# Minibinder replacements against a DUF5615 protein

An arginine on one of the target's helices stood out at this site, surrounded by four charged side chains of the starting binder. The target was a DUF5615 domain-containing protein from Thermoleophilia, and the binder was a helical miniprotein of 82 residues. All structures and binding effects were computed, not measured, and may be mistaken.

Target sequence: MNLLLDEMLSAVIAEQLRIRDHDAAAVDERADLRGLADIDLFERAQVEERAVVTYDRDDFLTLDRRYRDHGRDHHGIVIVNPRRFPQGAGTIGALVAALEALLATGPPYPSFVHWLH

Starting binder: QTVDPAGKTEAELYRELRPLRGDTAKELLRENGFAPDSPVSREILDAAVGTAAYLLHQSGQITAEDFEDDVLDRMAKERARQ

Co-folded model of the target and the binder:
């Protein structure tokens, strides 16, 4: 499973995951991805075969529904629980640990939507 | 009080979940200073139950904790907007 962290997540998270031999990229470190609307970012994630990691639950659930309605598969959505992982520098270590634990188990099913705890 | 998702549509799951989750959500709303019968609170409830119904239909599982965290998040976003 390969990850794409949206702009709400620090690129340091992706760097730490790569140090641990996982394939992770962040929007913040990719000039070609910065400023894309969520639909365009999600399309790019499919080209790169990546699950999107995001705090933006409603927009990405809408994209999941749109894909299902058109019979399209996707590489997954990981929704970060903001109650467990408040935005900010203090949560980088916790997010790295939680995402690495998820990567160790693998994707739960095709076109998954997963609420990260 | 768990809803069984087998053989049900998303709409059927929503109708079954809303009464059960409505009571839980009303308490959370009240504890956080939202009047449970206000239009804003109805929107928060409907959105959170809709998300729960969607995820239950999709994966067959959603926890009470996931639902409660969703309601809390929606209230926090509403406060920031005010």
């Amino acid at each position: 499973m390969n990850l794409l962290l949206d702009e709400m997540l620090s690129a340091v998270i992706a760097e730490q995951l790569r140090i641990r031999d996982h394939d992770a990229a962040a929007v913040d470190e990719r000039a070609d991805l910065r400023g894309l609307a969520d639909i365009d970012l999600f399309e790019r994630a499919q080209v790169e075969e990546r699950a999107v990691v995001t705090y933006d639950r409603d927009d990405f659930l809408t994209l999941d529904r749109r894909y299902r309605d058109h019979g399209r598969d996707h590489h997954g959505i990981v929704i970060v629980n903001p109650r467990r992982f408040p935005q900010g520098a203090g949560t980088i270590g916790a997010l790295v640990a939680a995402l690495e634990a998820l990567l160790a188990t693998g994707p739960p099913y095709p076109s998954f939507v997963h609420w990260l705890h | 009080q768990t809803v069984d998702p087998a053989g049900k549509t998303e709409a059927e799951l929503y109708r079954e979940l809303r009464p059960l989750r409505g009571d839980t959500a009303k308490e959370l709303l009240r504890e956080n200073g939202f009047a449970p019968d206000s239009p804003v609170s109805r929107e928060i409830l409907d959105a959170a139950v809709g998300t729960a119904a969607y995820l239950l239909h999709q994966s067959g599982q959603i926890t009470a904790e996931d639902f409660e965290d969703d309601v809390l998040d929606r209230m926090a976003k509403e406060r920031a907007r005010q």

That arginine, target Arg57, formed salt bridges with binder Asp70 and Asp73, while binder Arg74 and Lys77 lay nearby. Each round made replacements in the parent, meaning the best design so far, and was compared with it.

## Round 1: Gln58Trp + Arg74Thr

Gln58Trp + Arg74Thr was predicted to be deleterious. In the parent, Gln58 rested against target Arg68, and Arg74 formed a salt bridge with target Asp58. Threonine cannot supply that charge, but the variant could not be placed reliably, leaving its contacts unknown.

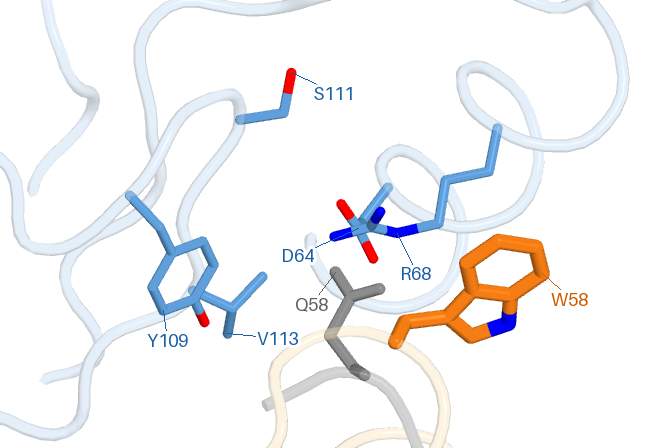
Gln58Trp near target Asp64, Arg68 and Tyr109, with the old side chain gray, the new one orange and target residues blue. Only one of the repeated predictions is pictured each time, with dashes for its possible hydrogen bonds; the discussion ignores those that don't recur across predictions.

## Round 2: Thr51Asn + Ser59Glu

The prediction for Thr51Asn + Ser59Glu was deleterious. On binder helix 2, Thr51 had only grazed target Arg57, Asp58 and Leu61, and Ser59 had brushed target Tyr109. Such light contacts did not explain the loss.

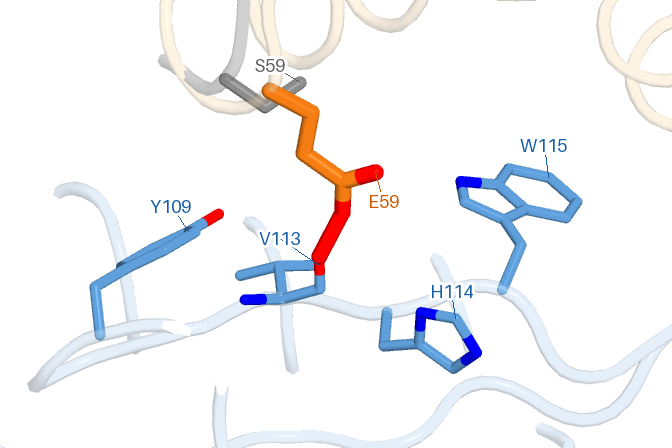
Ser59Glu beside target Tyr109, Val113 and Trp115.

## Round 3: Glu65Ile + Asp73Ala

Glu65Ile + Asp73Ala was computed to be deleterious. Both original acids, on binder helix 3, had formed salt bridges: Glu65 with target Arg84, and Asp73 with target Arg57. Nonpolar side chains presumably left those arginines less well compensated.

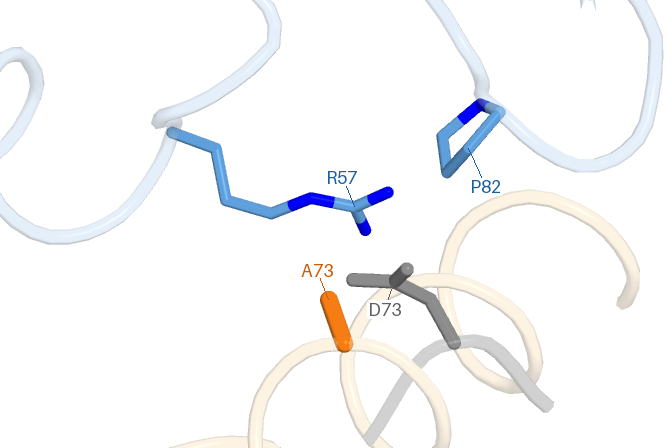
Asp73Ala with target Arg57 and Pro82.

## Round 4: Leu55Ile + Asp70Gly

A strongly deleterious effect was predicted for Leu55Ile + Asp70Gly. Binder Leu55 had lightly touched target Leu61 and Val113, while Asp70 paired with target Arg57. Glycine removed that charge, and both new residues favor helices less, so either could have contributed.

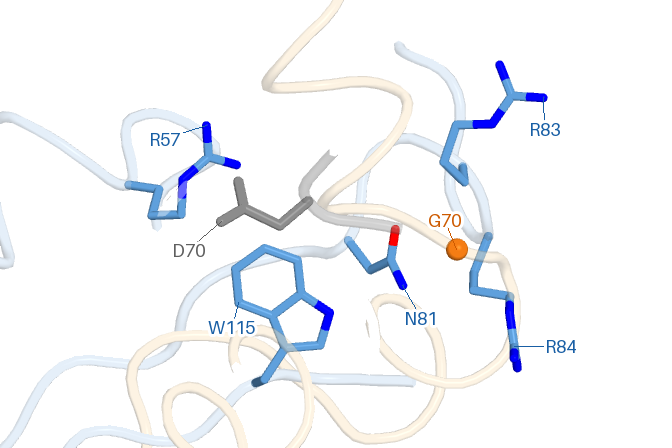
Asp70Gly overlaid on the parent's pose, near target Arg57, Asn81 and Trp115.

## Round 5: Tyr54Gly + Asp70Arg

Tyr54Gly + Asp70Arg was predicted to be highly deleterious. Tyr54, on binder helix 2, had lain against target Leu61, Asp64 and Arg65, hydrogen bonding to Asp64 and the Arg65 backbone. Glycine removed the ring, and arginine at 70 probably replaced attraction to target Arg57 with repulsion.

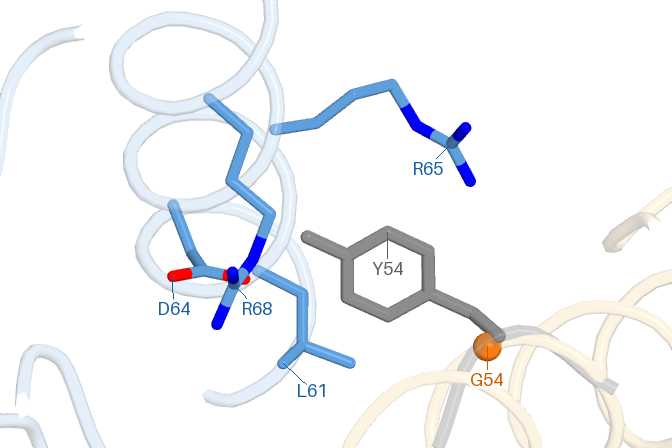
Tyr54Gly on the parent's pose, facing target Leu61, Asp64 and Arg65.

## Round 6: Asp69Glu + Arg74Glu

Modelling rated Asp69Glu + Arg74Glu strongly deleterious. Asp69, on binder helix 3, had hydrogen bonded to target Asn81 and nestled against both it and target Arg83. Glutamate may have been too long there, while at 74 it would have faced a like charge in target Asp58.

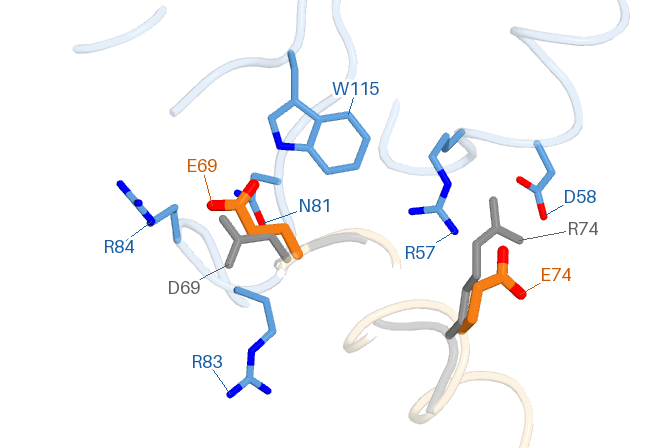
Asp69Glu + Arg74Glu on the parent's pose, with target Arg57, Asp58, Asn81 and Arg83.

## Round 7: Asp69Trp

On its own, Asp69Trp was predicted to be strongly deleterious. No dependable binding arrangement emerged. The bulky indole probably could not reproduce the small aspartate's polar fit against target Asn81 and Arg83.

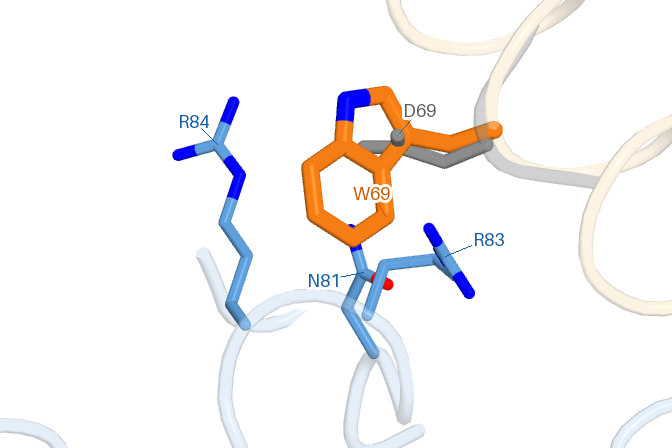
Asp69Trp on the parent's pose, beside target Asn81, Arg83 and Arg84.

## Round 8: Tyr54Arg + Asp69Leu

Tyr54Arg + Asp69Leu came out as severely deleterious in the prediction. The binder gave up the aromatic ring covering target Leu61 and the carboxylate bonded to target Asn81. Leucine resembles aspartate in shape, but its side chain cannot hydrogen bond.

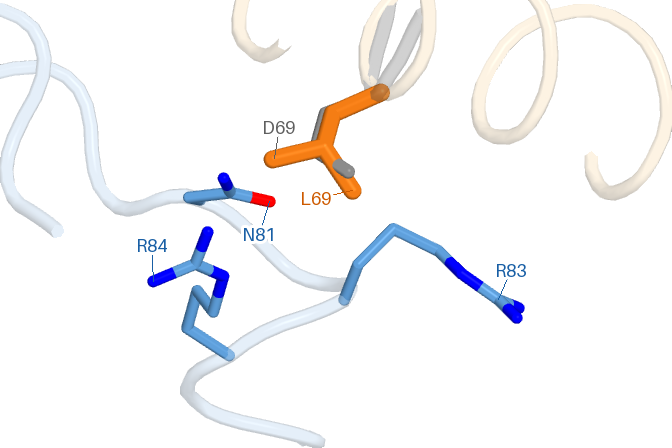
Asp69Leu on the parent's pose, near target Asn81, Arg83 and Arg84.

## Round 9: Asp69Ile + Asp70Asn

Together, Asp69Ile + Asp70Asn were predicted to be strongly deleterious. The parent's aspartates had engaged target Asn81, Arg83 and Arg57. Removing neighboring negative charges plausibly weakened the match to this arginine-rich surface.

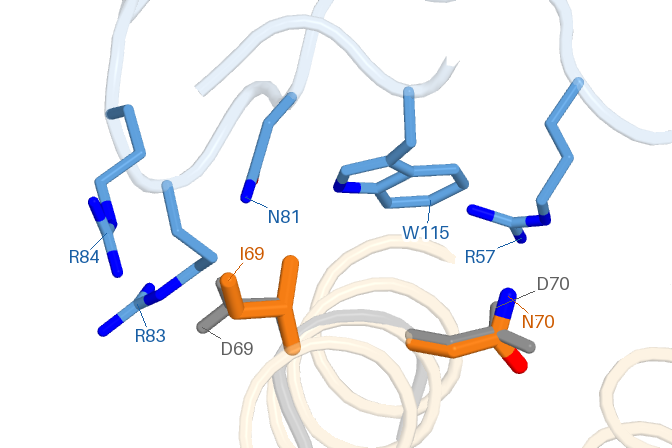
Asp69Ile + Asp70Asn on the parent's pose, with target Arg57, Asn81 and Arg83.

## Round 10: Pro36Asp + Leu55Arg

The computed effect of Pro36Asp + Leu55Arg was highly deleterious. Pro36 sat in a binder loop without lasting target contact, whereas Leu55 bordered target Leu61 and Val113. A charge beside those nonpolar residues was a likely cost, though the loop replacement may also have mattered.

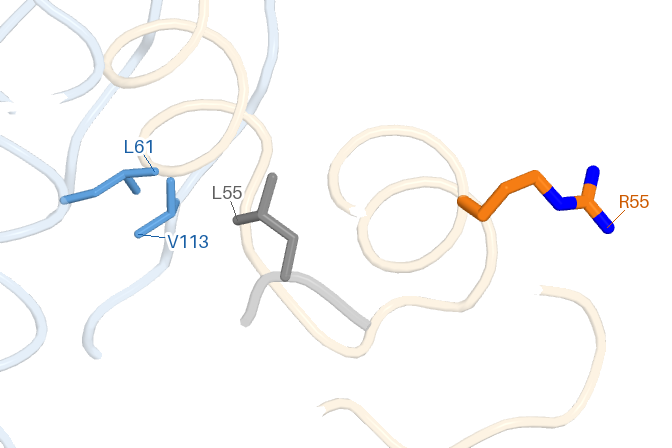
Leu55Arg on the parent's pose, next to target Leu61 and Val113.

## Round 11: Leu55Arg + Asp69Glu

Leu55Arg + Asp69Glu was likewise predicted to be strongly deleterious. It combined a charge near target Leu61 with a longer acid near target Asn81. Neither replacement was tested alone, so their shares remained uncertain.

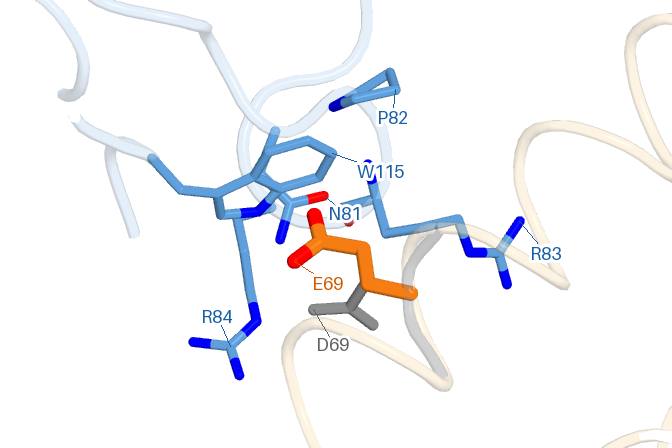
Asp69Glu on the parent's pose, near target Asn81, Arg83 and Trp115.

## Round 12: Arg74Asp

Arg74Asp alone was predicted to be severely deleterious. Binder Arg74 had sat near the like charge of target Arg57 while pairing with target Asp58. That pairing apparently outweighed the repulsion, consistent with the rounds that placed threonine or glutamate here.

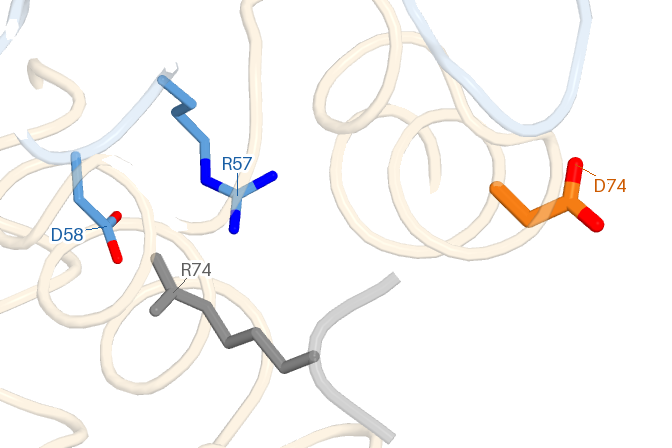
Arg74Asp on the parent's pose, with target Arg57 and Asp58.

## Round 13: Glu65Leu

A deleterious effect was predicted for Glu65Leu. Leucine, like isoleucine earlier, could not keep the salt bridge to target Arg84, which may explain the decline. As with every variant so far, the bound position was uncertain, and the starting design remained the parent.

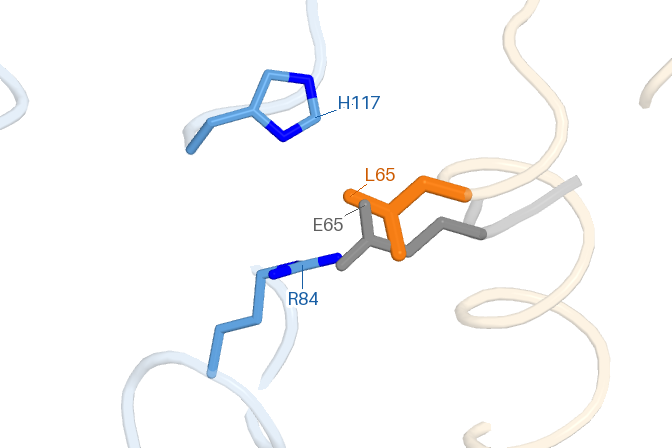
Glu65Leu near target Arg84 and His117.

## Round 14: Pro19Ala + His57Phe

Pro19Ala + His57Phe was predicted to be beneficial and was carried forward. Neither position touched the target consistently, before or after, but binder Asp66 gained a hydrogen bond to target Trp115. Removing proline may have steadied binder helix 1, or phenylalanine may have improved packing around helix 2.

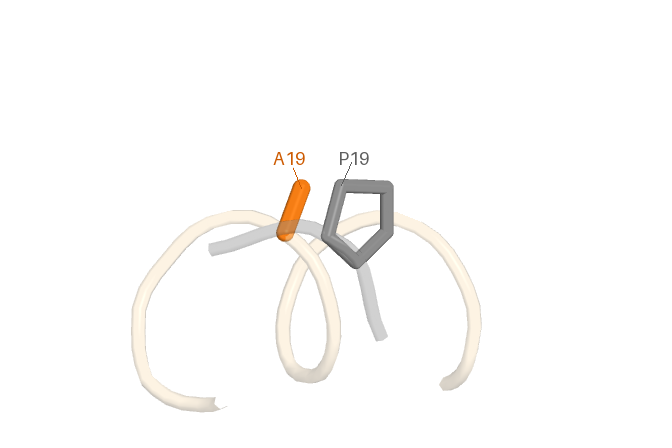
Pro19Ala, with no target residue near enough to be drawn.

## Round 15: Ser41Ala

Ser41Ala was computed to be beneficial and joined the parent. Neither side chain made persistent target contact, so contacts offered no explanation. Alanine's preference for helices might have stabilized binder helix 2.

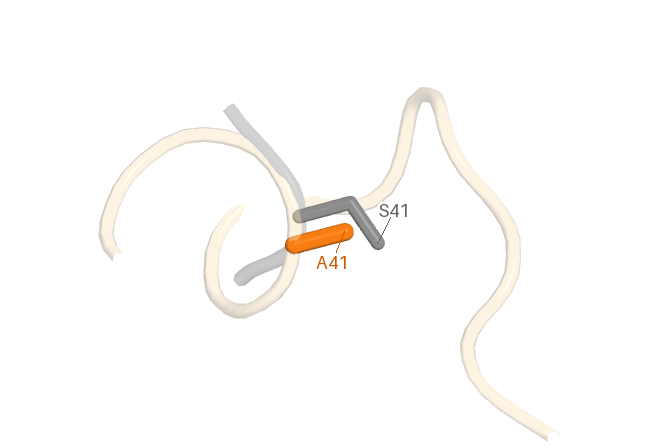
Ser41Ala, with no target residue within drawing range.

## Round 16: Ala48Ser + Gln58Arg

Ala48Ser + Gln58Arg was predicted to be strongly deleterious. In this parent, Gln58 leaned on target Arg68 and hydrogen bonded to it, while its backbone bonded to target Tyr109. Binder Ala48 had no regular target contact. With no trustworthy model of the new complex, the cause was unclear.

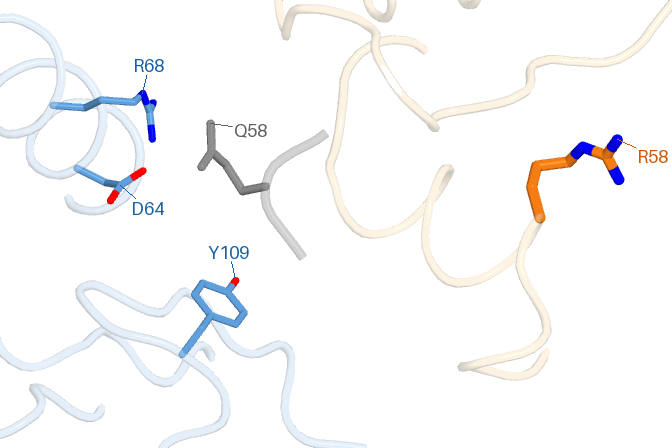
Gln58Arg on the parent's pose, near target Asp64, Arg68 and Tyr109.

## Round 17: Gln58Arg + Met75Ile

The prediction for Gln58Arg + Met75Ile was beneficial, and both replacements were kept. Binder Arg58 retained the backbone bond to target Tyr109 and still lay against target Arg68 despite their like charges. It added a salt bridge to target Asp64, packing with target Val113 and a hydrogen bond to the backbone of target Ser111.

Binder position 75 stayed off the interface, while the backbone of binder Asp70 gained a hydrogen bond to target Arg57. Arginine's new contacts plausibly helped, which would implicate Ala48Ser in round 16, but Gln58Arg was never isolated.

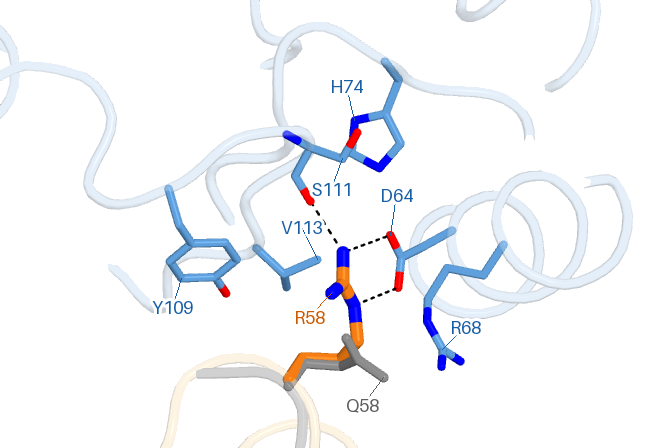
Gln58Arg among target Asp64, Arg68, Tyr109, Ser111 and Val113.

## Round 18: Arg58Met + Asp70Glu

Arg58Met + Asp70Glu was predicted to be strongly deleterious and was dropped. Methionine preserved the packing and the backbone bond to target Tyr109, but lost the links to target Asp64 and Ser111. Binder Glu70 kept the salt bridge to target Arg57 without the backbone hydrogen bond, and binder Asp69 no longer packed against target Asn81. Either set of losses could have been responsible.

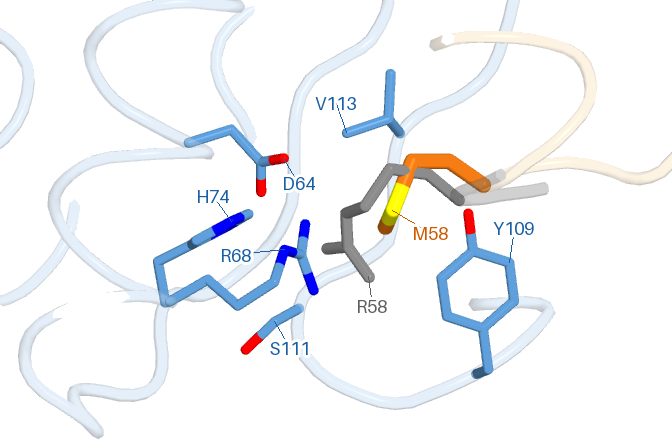
Arg58Met among target Asp64, Arg68, Ser111 and Val113.

## The best design and what the predictions favored

The best design came from round 17 and carried Pro19Ala + Ser41Ala + His57Phe + Gln58Arg + Met75Ile. It was predicted to be far better than the start, with a confidently modelled interface.

Final binder: QTVDPAGKTEAELYRELRALRGDTAKELLRENGFAPDSPVAREILDAAVGTAAYLLFRSGQITAEDFEDDVLDRIAKERARQ

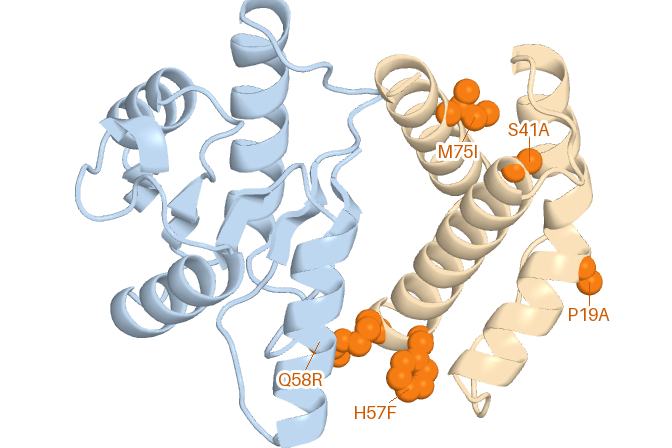
The final complex, with the target pale blue, the binder pale orange and side chains differing from the start as orange spheres.

On binder helix 2, the predictions favored tyrosine at 54 across target Leu61, Asp64 and Arg65, and leucine at 55 against target Leu61 and Trp115. The best design also had arginine at 58 reaching target Asp64, and retained Glu10 on helix 1 opposite target Arg65.

On binder helix 3, they favored short acids: Asp69 for target Asn81 and Arg83, and Asp70 and Asp73 for target Arg57. Binder Asp66, never varied, bonded to target Trp115 and His117. Position 74 was best left positive for target Asp58. Glutamate at 65 was preferred to leucine, although its salt bridge was absent from the final interface.

The predictions disfavored designs that stripped these acids, enlarged position 69, reversed the charge at 74, removed the ring at 54 or put a charge at 55. Every beneficial round included a replacement away from the interface, suggesting that support for the binder's own fold also counted.